# A nanobody against a bacterial transcriptional regulator, one mutation at a time

We began with a nanobody modelled against a largely helical face of its target, a bacterial transcriptional regulator.

The starting nanobody: QLQLVESGGGLVQAGGSLRLSCTASGSTYAMGWFRQGPGKEREFVAVIFLKLGITYYVDSVKGRFTISRDNAKNTLYLQMNSLKSEDTAVYYCAAAESRGSGLGYWGKGTRVTVSS

The target: MELDDLRGHAESAAALLKSLANADRLLLLCQLMAGEKSVSELEALTGVRQPTLSQQLGVLRGEGLVATRRDGKWIYYSIASAEALAMLSALYALYCAPGKDEGGR

A model of the two together, with the target as the first chain:
């Protein structure tokens, strides 16, 4: 692998990690794994209040981690990134899943 | 334009098994399964990254569902065992064409009904 290719991969991975490095954004993404949600549903499920909620959803949308659809006056968010799904699944297994028995955690 | 075609849905009794298939018309970086149950929004089920075969699952299906790929046939599978009524849904295949491209390609779905 050429050094320029490795640097490009490292930059992409770092950008993803920066997008995930926020507790509010992690909570929002975890709720979206269970299905798309409106803004009001996300506020109720996560406790993240305005204006922080809109700011964090904007970050996630701008980074391509979530997508939106409009249903009348409602805006719904869903996870759009395969890489985000992978990272969230791993983090859930490491920090949240009951009964794990692997040596590392 | 990448096309995804699901098959294998049907009616099955609780405790039973079903295998879904999804054939892709071209190369993919990652593929996954999503589902939408009655009165629910579309939710993530499983994803596979095709180069190394690395897989991830939503917690509610771990131990019961297995995502896999037949590279020769360019076909994604979801083996669903120990089915429960809450698994009733339209199952959608999704794909990312390349790293960072997002899940931009979706099939039309295949219906799975689990009767009690």
């Amino acid at each position: 692998m050429e050094l320029d290719d490795l640097r490009g991969h490292a930059e992409s991975a770092a950008a993803l990690l920066k997008s995930l490095a926020n507790a509010d954004r992690l909570l929002l993404l975890c709720q979206l794994m269970a299905g798309e949600k409106s803004v009001s549903e996300l506020e109720a499920l996560t406790g993240v209040r305005q204006p922080t909620l809109s700011q964090q959803l904007g970050v996630l949308r701008g980074e391509g981690l979530v997508a939106t659809r409009r249903d009348g006056k409602w805006i719904y968010y869903s996870i759009a990134s395969a890489e985000a799904l992978a990272m969230l699944s791993a983090l859930y297994a490491l920090y949240c899943a009951p009964g794990k028995d692997e040596g590392g955690r | 334009q990448l096309q995804l075609v699901e098959s294998g849905g049907g009616l099955v009794q609780a405790g039973g098994s079903l295998r879904l298939s999804c054939t892709a018309s071209g190369s993919t970086y990652a593929m996954g399964w999503f589902r939408q149950g009655p009165g629910k929004e579309r939710e993530f089920v499983a994803v596979i990254f095709l180069k190394l075969g690395i897989t991830y699952y939503v917690d509610s299906v771990k131990g019961r569902f297995t995502i896999s790929r037949d590279n020769a046939k360019n076909t994604l599978y979801l083996q669903m065992n120990s089915l429960k009524s809450e698994d009733t849904a339209v199952y959608y295949c999704a794909a990312a064409e390349s790293r960072g491209s997002g899940l931009g390609y979706w099939g039309k779905g295949t219906r799975v009904t689990v009767s009690s």

Every structure and every effect on binding described here came from computation, not experiment. Residues are numbered sequentially along each chain, with no antibody numbering scheme.

Let us look first at how the nanobody sat. Its F49, Y56 and D59 lay along one target helix, with F49 against A82, E83 and A86, Y56 against A86 and S89, and D59 against Y92. Binder Y29 and the backbone of G100 hydrogen-bonded to target E83, while binder L103 made a backbone-to-backbone bond with target A80, just before that helix.

Elsewhere, binder E41, E43 and F44 met the target stretch from M33 to E36, and binder R99 reached target H9. This was our first reference, the design on which mutations were made until another outranked it.

## 1. G100H

Against the target, the G100H variant was predicted to perform worse than the reference. The glycine backbone had hydrogen-bonded to target E83, but with histidine the nanobody could not be placed reliably, so we had no new contacts to read. Glycine allows tight approaches and backbone angles that other residues tolerate poorly, and the loop may have needed that freedom. We kept G100.

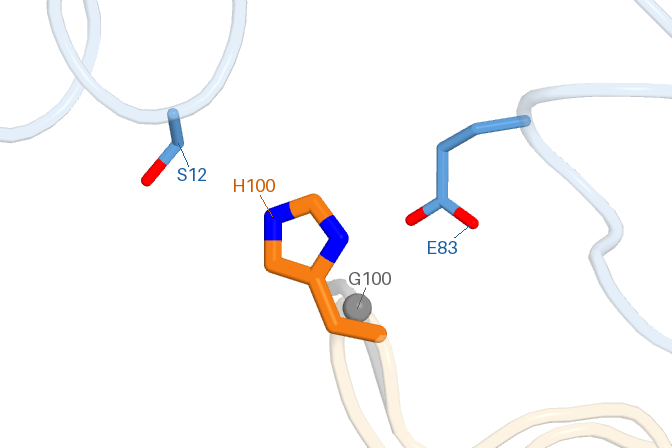
G100H beside target S12 and E83, with the old residue in gray, the new one in orange and the target's residues in blue. Only one of the repeated predictions is pictured each time, with dashes for its possible hydrogen bonds; the text goes by what most predictions agree on, which may be fewer bonds.

## 2. G102Q

With G102Q, predicted binding to the target was better. Glycine had only grazed target A80. Glutamine rested against that alanine and hydrogen-bonded to the backbone of target G64 and V66.

A glutamine amide can both donate and accept hydrogen bonds, which suits exposed backbone, and these new bonds were the likely source of the gain. This design became the reference.

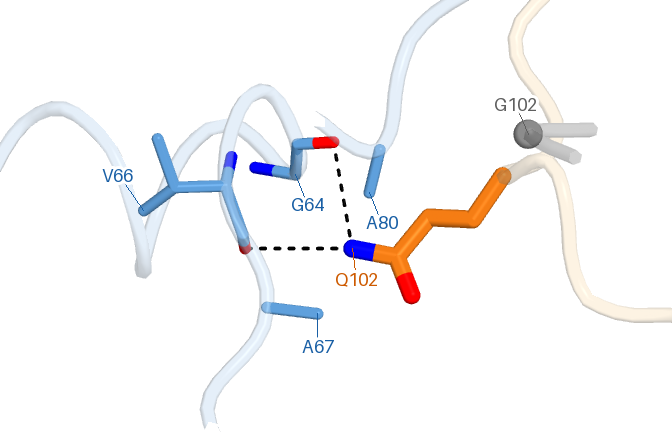
G102Q with target G64, V66, A67 and A80.

## 3. V47W

V47W left the nanobody a much weaker binder in the model. Valine had made only marginal contact with target A82, and the tryptophan design gave no trustworthy pose. A light contact need not mean there is much room to fill, and the bulky indole may have crowded the target helix or neighboring binder residues. Valine stayed.

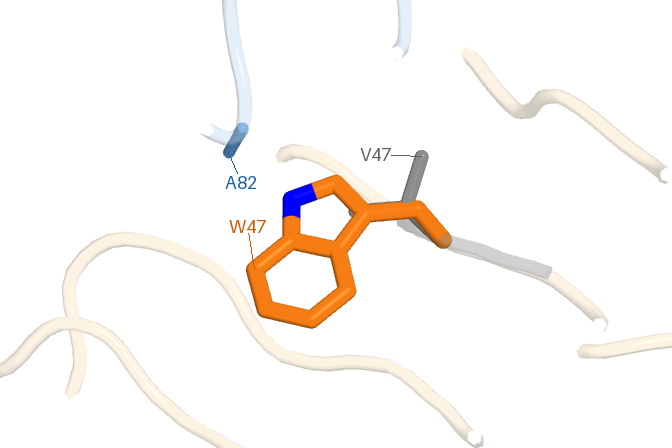
V47W laid onto the reference pose, near target A82.

## 4. R99N

Our calculations indicated that R99N strongly disfavored complex formation. In the reference, arginine lay against target H9 and hydrogen-bonded to both H9 and S12. With asparagine, the arrangement of the complex was too uncertain to interpret. Asparagine is also polar, but it is far shorter and uncharged, so lost reach or lost charge could have been responsible. We retained R99.

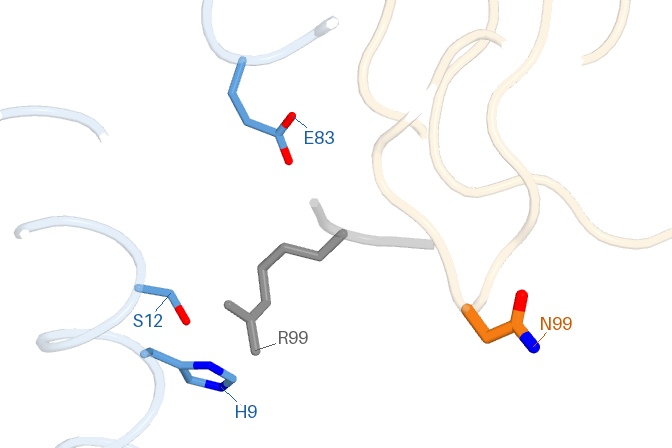
R99N superimposed on the reference pose, with target H9, S12 and E83.

## 5. L103F

The L103F variant performed worse against the target than the reference did, according to the calculations. The backbone bond to target A80 survived, but the side chain's packing shifted from target A80 and A82 to A82 and L85. Binder R99 also stopped resting on target H9.

One reading is that accommodating the larger, rigid ring disturbed the loop that carries both binder residues. Leucine remained in place.

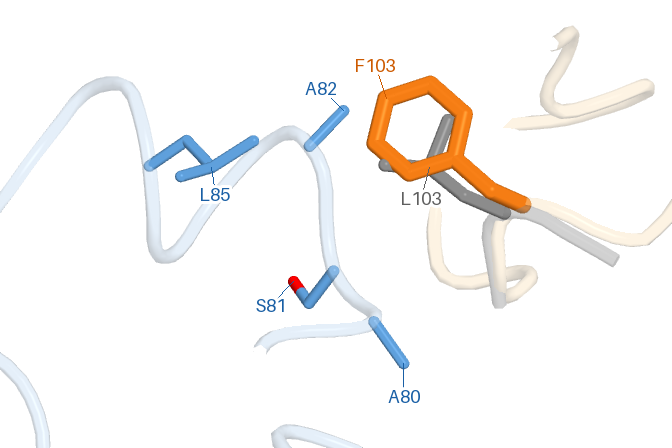
L103F among target A80, S81, A82 and L85.

## 6. T55A

Once T55A was made, binding was expected to be better. Neither threonine nor alanine kept any consistent contact with the target, so the contacts did not explain the result. An indirect effect was conceivable, since the next binder residue, Y56, lay on the target helix. The reference now carried T55A+G102Q.

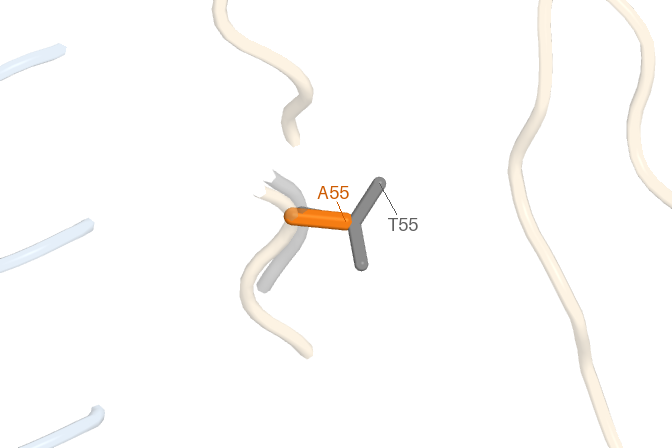
T55A, with no target residue near enough to be drawn.

## 7. F49V

F49V made the nanobody a far weaker predicted binder. The phenylalanine ring had covered target A82, E83 and A86, whereas valine held no lasting contact. Alanines leave a low, nonpolar patch on a helix, and valine was probably too short to reach this one.

Elsewhere, binder R42 gained a backbone bond with target E36, and binder V47 settled against target A82. These contacts evidently did not compensate, and we kept F49.

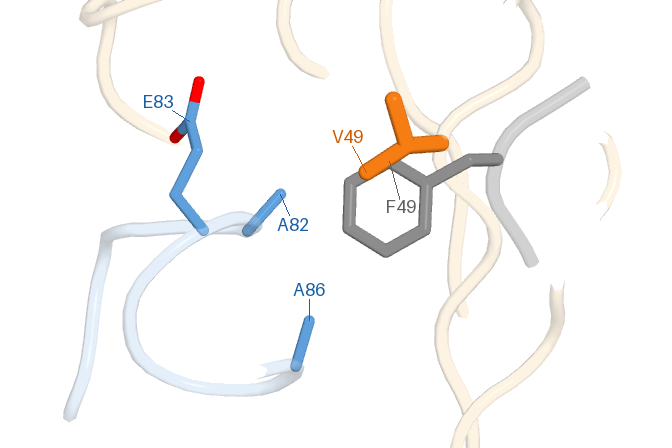
F49V facing target A82, E83 and A86.

## 8. F49M

The calculations showed F49M disfavoring complex formation. Methionine still lay against target A82 and E83 but lost phenylalanine's contact with A86. The penalty was smaller than with valine, as we might expect if a long, flexible side chain could reach the helix but cover only part of the patch. The reference was unchanged.

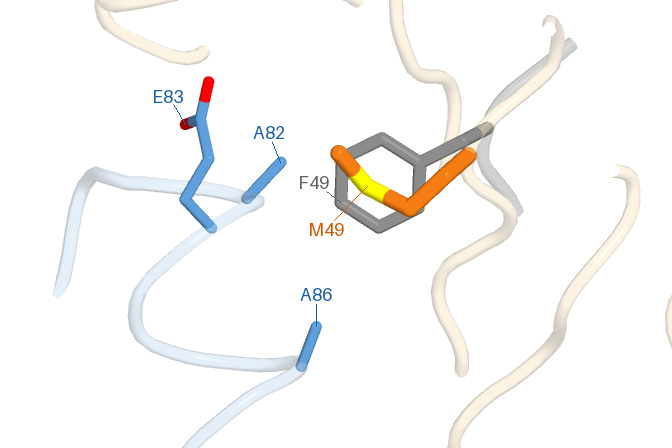
F49M alongside target A82, E83 and A86.

## 9. L52S

Against the target, the L52S variant was computed to outperform the reference. The position had no stable contact with the target before or after, so the interface offered no direct explanation. Serine is smaller and more readily hydrated than leucine and might have suited this binder loop, though that was only a guess. We carried L52S+T55A+G102Q forward as the reference.

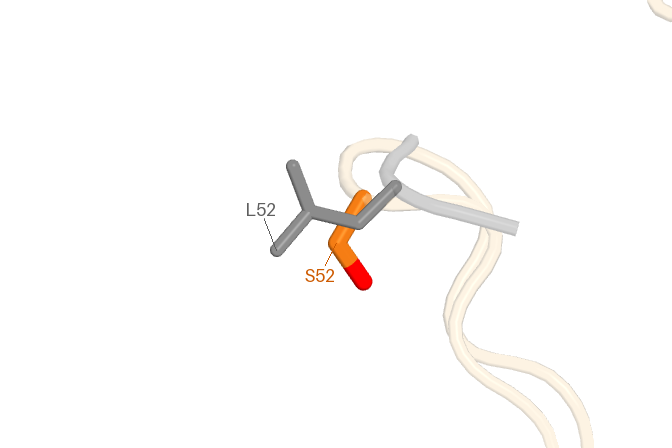
L52S, with no target residue close enough to appear.

## 10. F49M on the updated reference

When F49M was made alongside S52, predicted binding was again poorer. This time methionine packed only against target A82, where phenylalanine had also covered E83 and A86. Seeing a loss in both backgrounds supported the idea that the cause was local, namely incomplete coverage of the helix. Phenylalanine stayed.

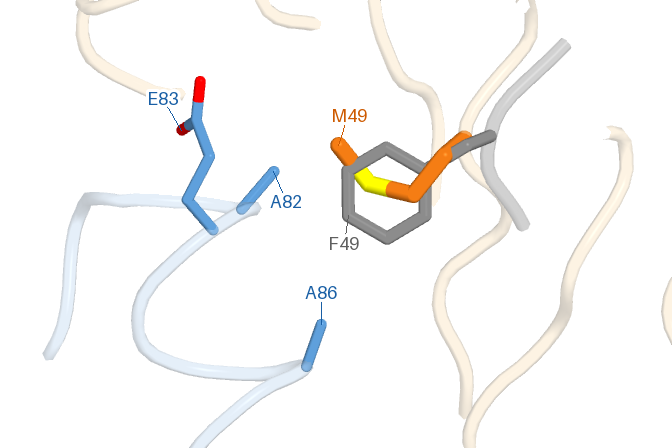
F49M in the design carrying S52, with target A82, E83 and A86.

## 11. A96V

A96V left the nanobody about as good a binder, as far as the model could tell. Alanine had made no persistent contact with the target. Valine just brushed target A82, while binder L103 lost its packing on that same residue. The added bulk may simply have traded one small nonpolar contact for another, and we did not take it forward.

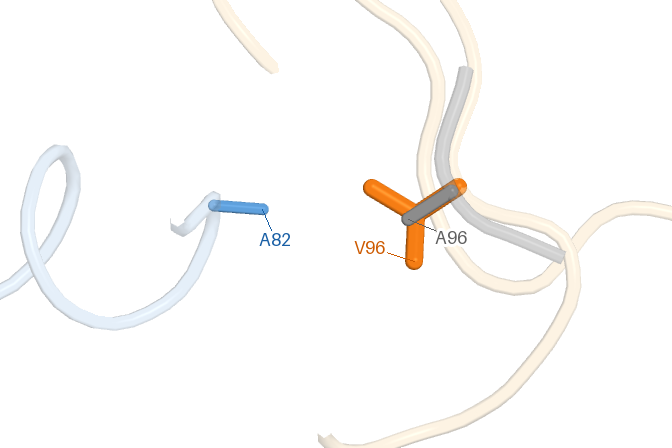
A96V near target A82.

## 12. F49L

Our calculations indicated that F49L weighed heavily against complex formation. Leucine only skimmed target A82 and A86, and the ring's contact with E83 was gone. Being hydrophobic was therefore not enough here. Leucine's branched end probably offered neither the flat face of phenylalanine nor the reach of methionine. The reference stood.

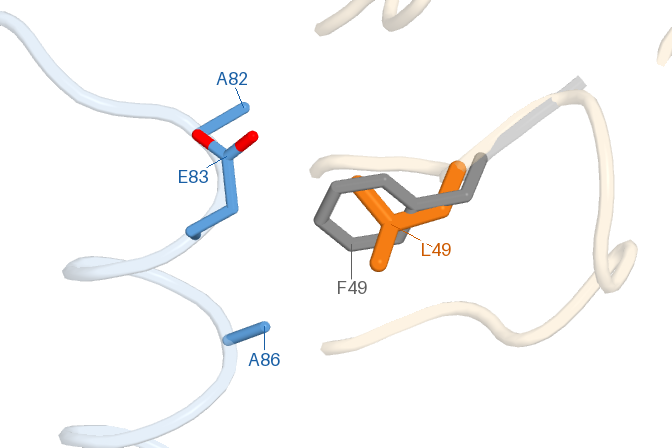
F49L opposite target A82, E83 and A86.

## 13. R99Y

The R99Y variant was predicted to fare worse against the target than the reference. Arginine had hydrogen-bonded to target H9 and lain against it, and tyrosine made the same kinds of contact with target S12 instead.

Keeping a hold on this part of the target may explain why tyrosine cost less than asparagine. Still, it seemed unable to make up for the H9 contact or the positive charge, and we kept arginine.

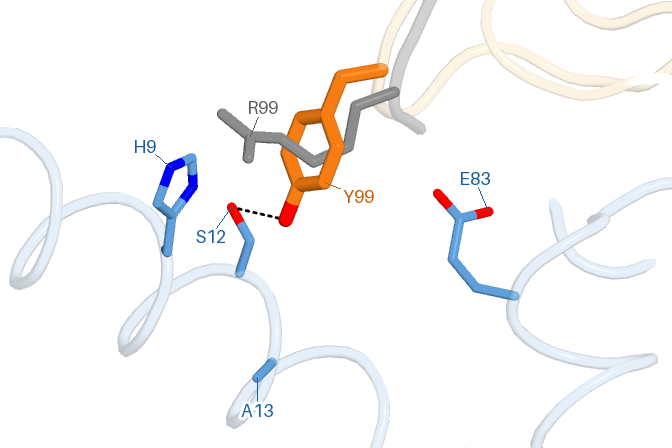
R99Y with target H9, S12, A13 and E83.

## 14. Q102L

With Q102L, binding was expected to be far poorer. Leucine sat against target G64 and A80, but its side chain could not form glutamine's hydrogen bonds to the backbone of G64 and V66. Because the two residues are similar in size, this suggested that glutamine's value lay in its amide more than in filling space. Q102 was retained.

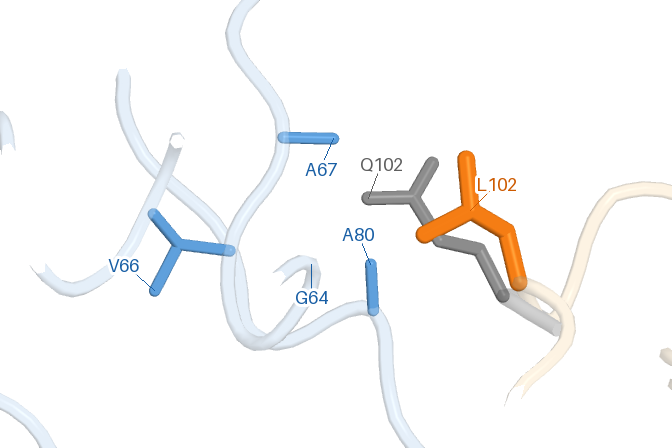
Q102L beside target G64, V66, A67 and A80.

## 15. F49Y

F49Y left the nanobody a much weaker binder by our calculations. Tyrosine still lay on target A82 and A86 and even hydrogen-bonded to their backbone, but it lost the packing on E83. Meanwhile, binder E41 exchanged one like-charged neighbor, target E36, for another, the target's own E41, hinting at a shift in the interface.

Backbone groups in a helix mostly have hydrogen-bond partners already. The hydroxyl may therefore have gained little while shedding water and displacing the ring. We stayed with phenylalanine.

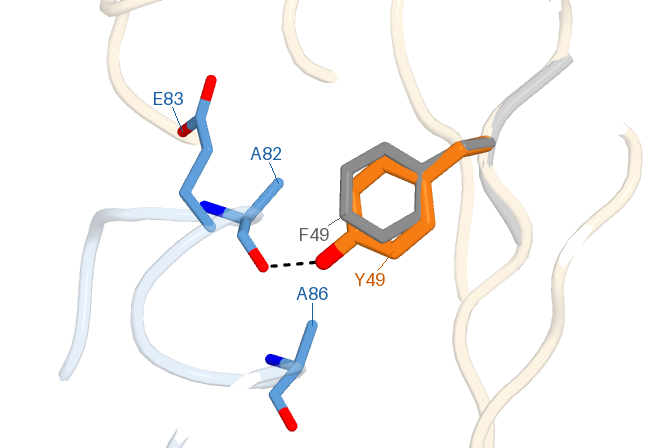
F49Y next to target A82, E83 and A86.

## 16. V47L

The calculations suggested that V47L was roughly neutral toward complex formation. Valine had lightly touched target A82 and L85, whereas leucine packed more fully on A82 and no longer met L85. Taken with the tryptophan result, this pointed to room for a modest increase in size, with no clear reward for it. We kept V47.

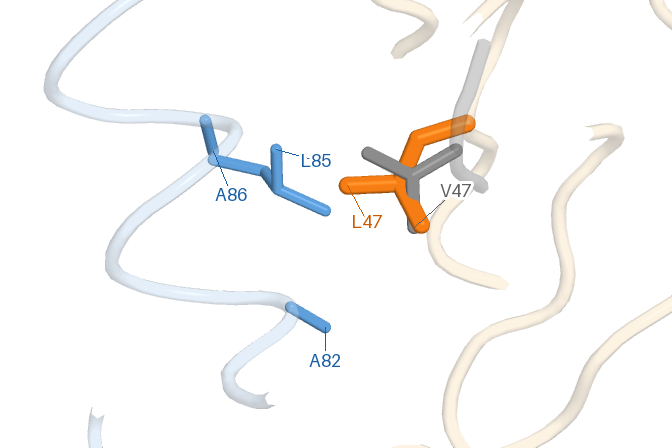
V47L with target A82, L85 and A86.

## The best design and what this target wanted

The top-ranked design carried L52S+T55A+G102Q. It was predicted to bind far better than the starting nanobody, with moderate confidence in the modelled interface.

Its sequence: QLQLVESGGGLVQAGGSLRLSCTASGSTYAMGWFRQGPGKEREFVAVIFLKSGIAYYVDSVKGRFTISRDNAKNTLYLQMNSLKSEDTAVYYCAAAESRGSQLGYWGKGTRVTVSS

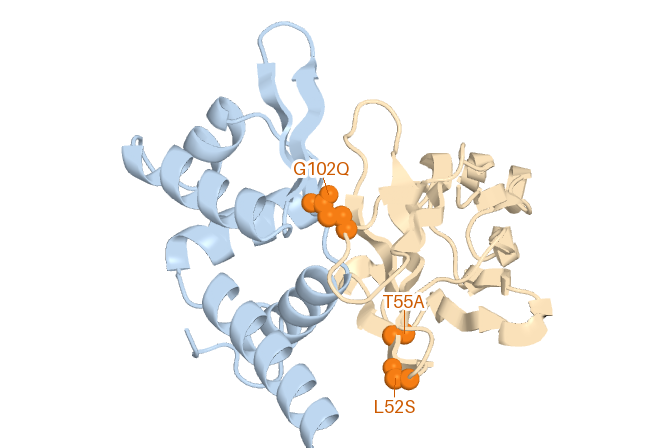
The whole final complex, with the target in pale blue, the binder in pale orange and the side chains changed by L52S+T55A+G102Q as orange spheres.

So what did the predictions favor? Over target A82, E83 and A86, they favored a flat, nonpolar ring at binder position 49. At 102 they favored glutamine, whose amide could bond to the backbone of target G64 and V66. In the same loop, they preferred a long, charged arginine at 99 for target H9, glycine at 100 beside target E83, and leucine at 103 against target A80 and A82. Away from direct contact, they favored serine at 52 and alanine at 55, for reasons that remained unclear.

Other binder residues supported the modelled interface but were never varied. Y29 bonded to target E83, F34 and F44 lay on target L85, Y56 and D59 followed the helix, and E41, E43 and F44 met target M33 to E36.

The predictions gave no reason to enlarge binder A96 to valine or V47 to leucine. They argued against bulky rings at 47, 100 and 103, against asparagine or tyrosine at 99, and against trading the amide at 102 for a hydrocarbon. At 49, they disfavored every aliphatic replacement tried, and even a hydroxyl added to the ring.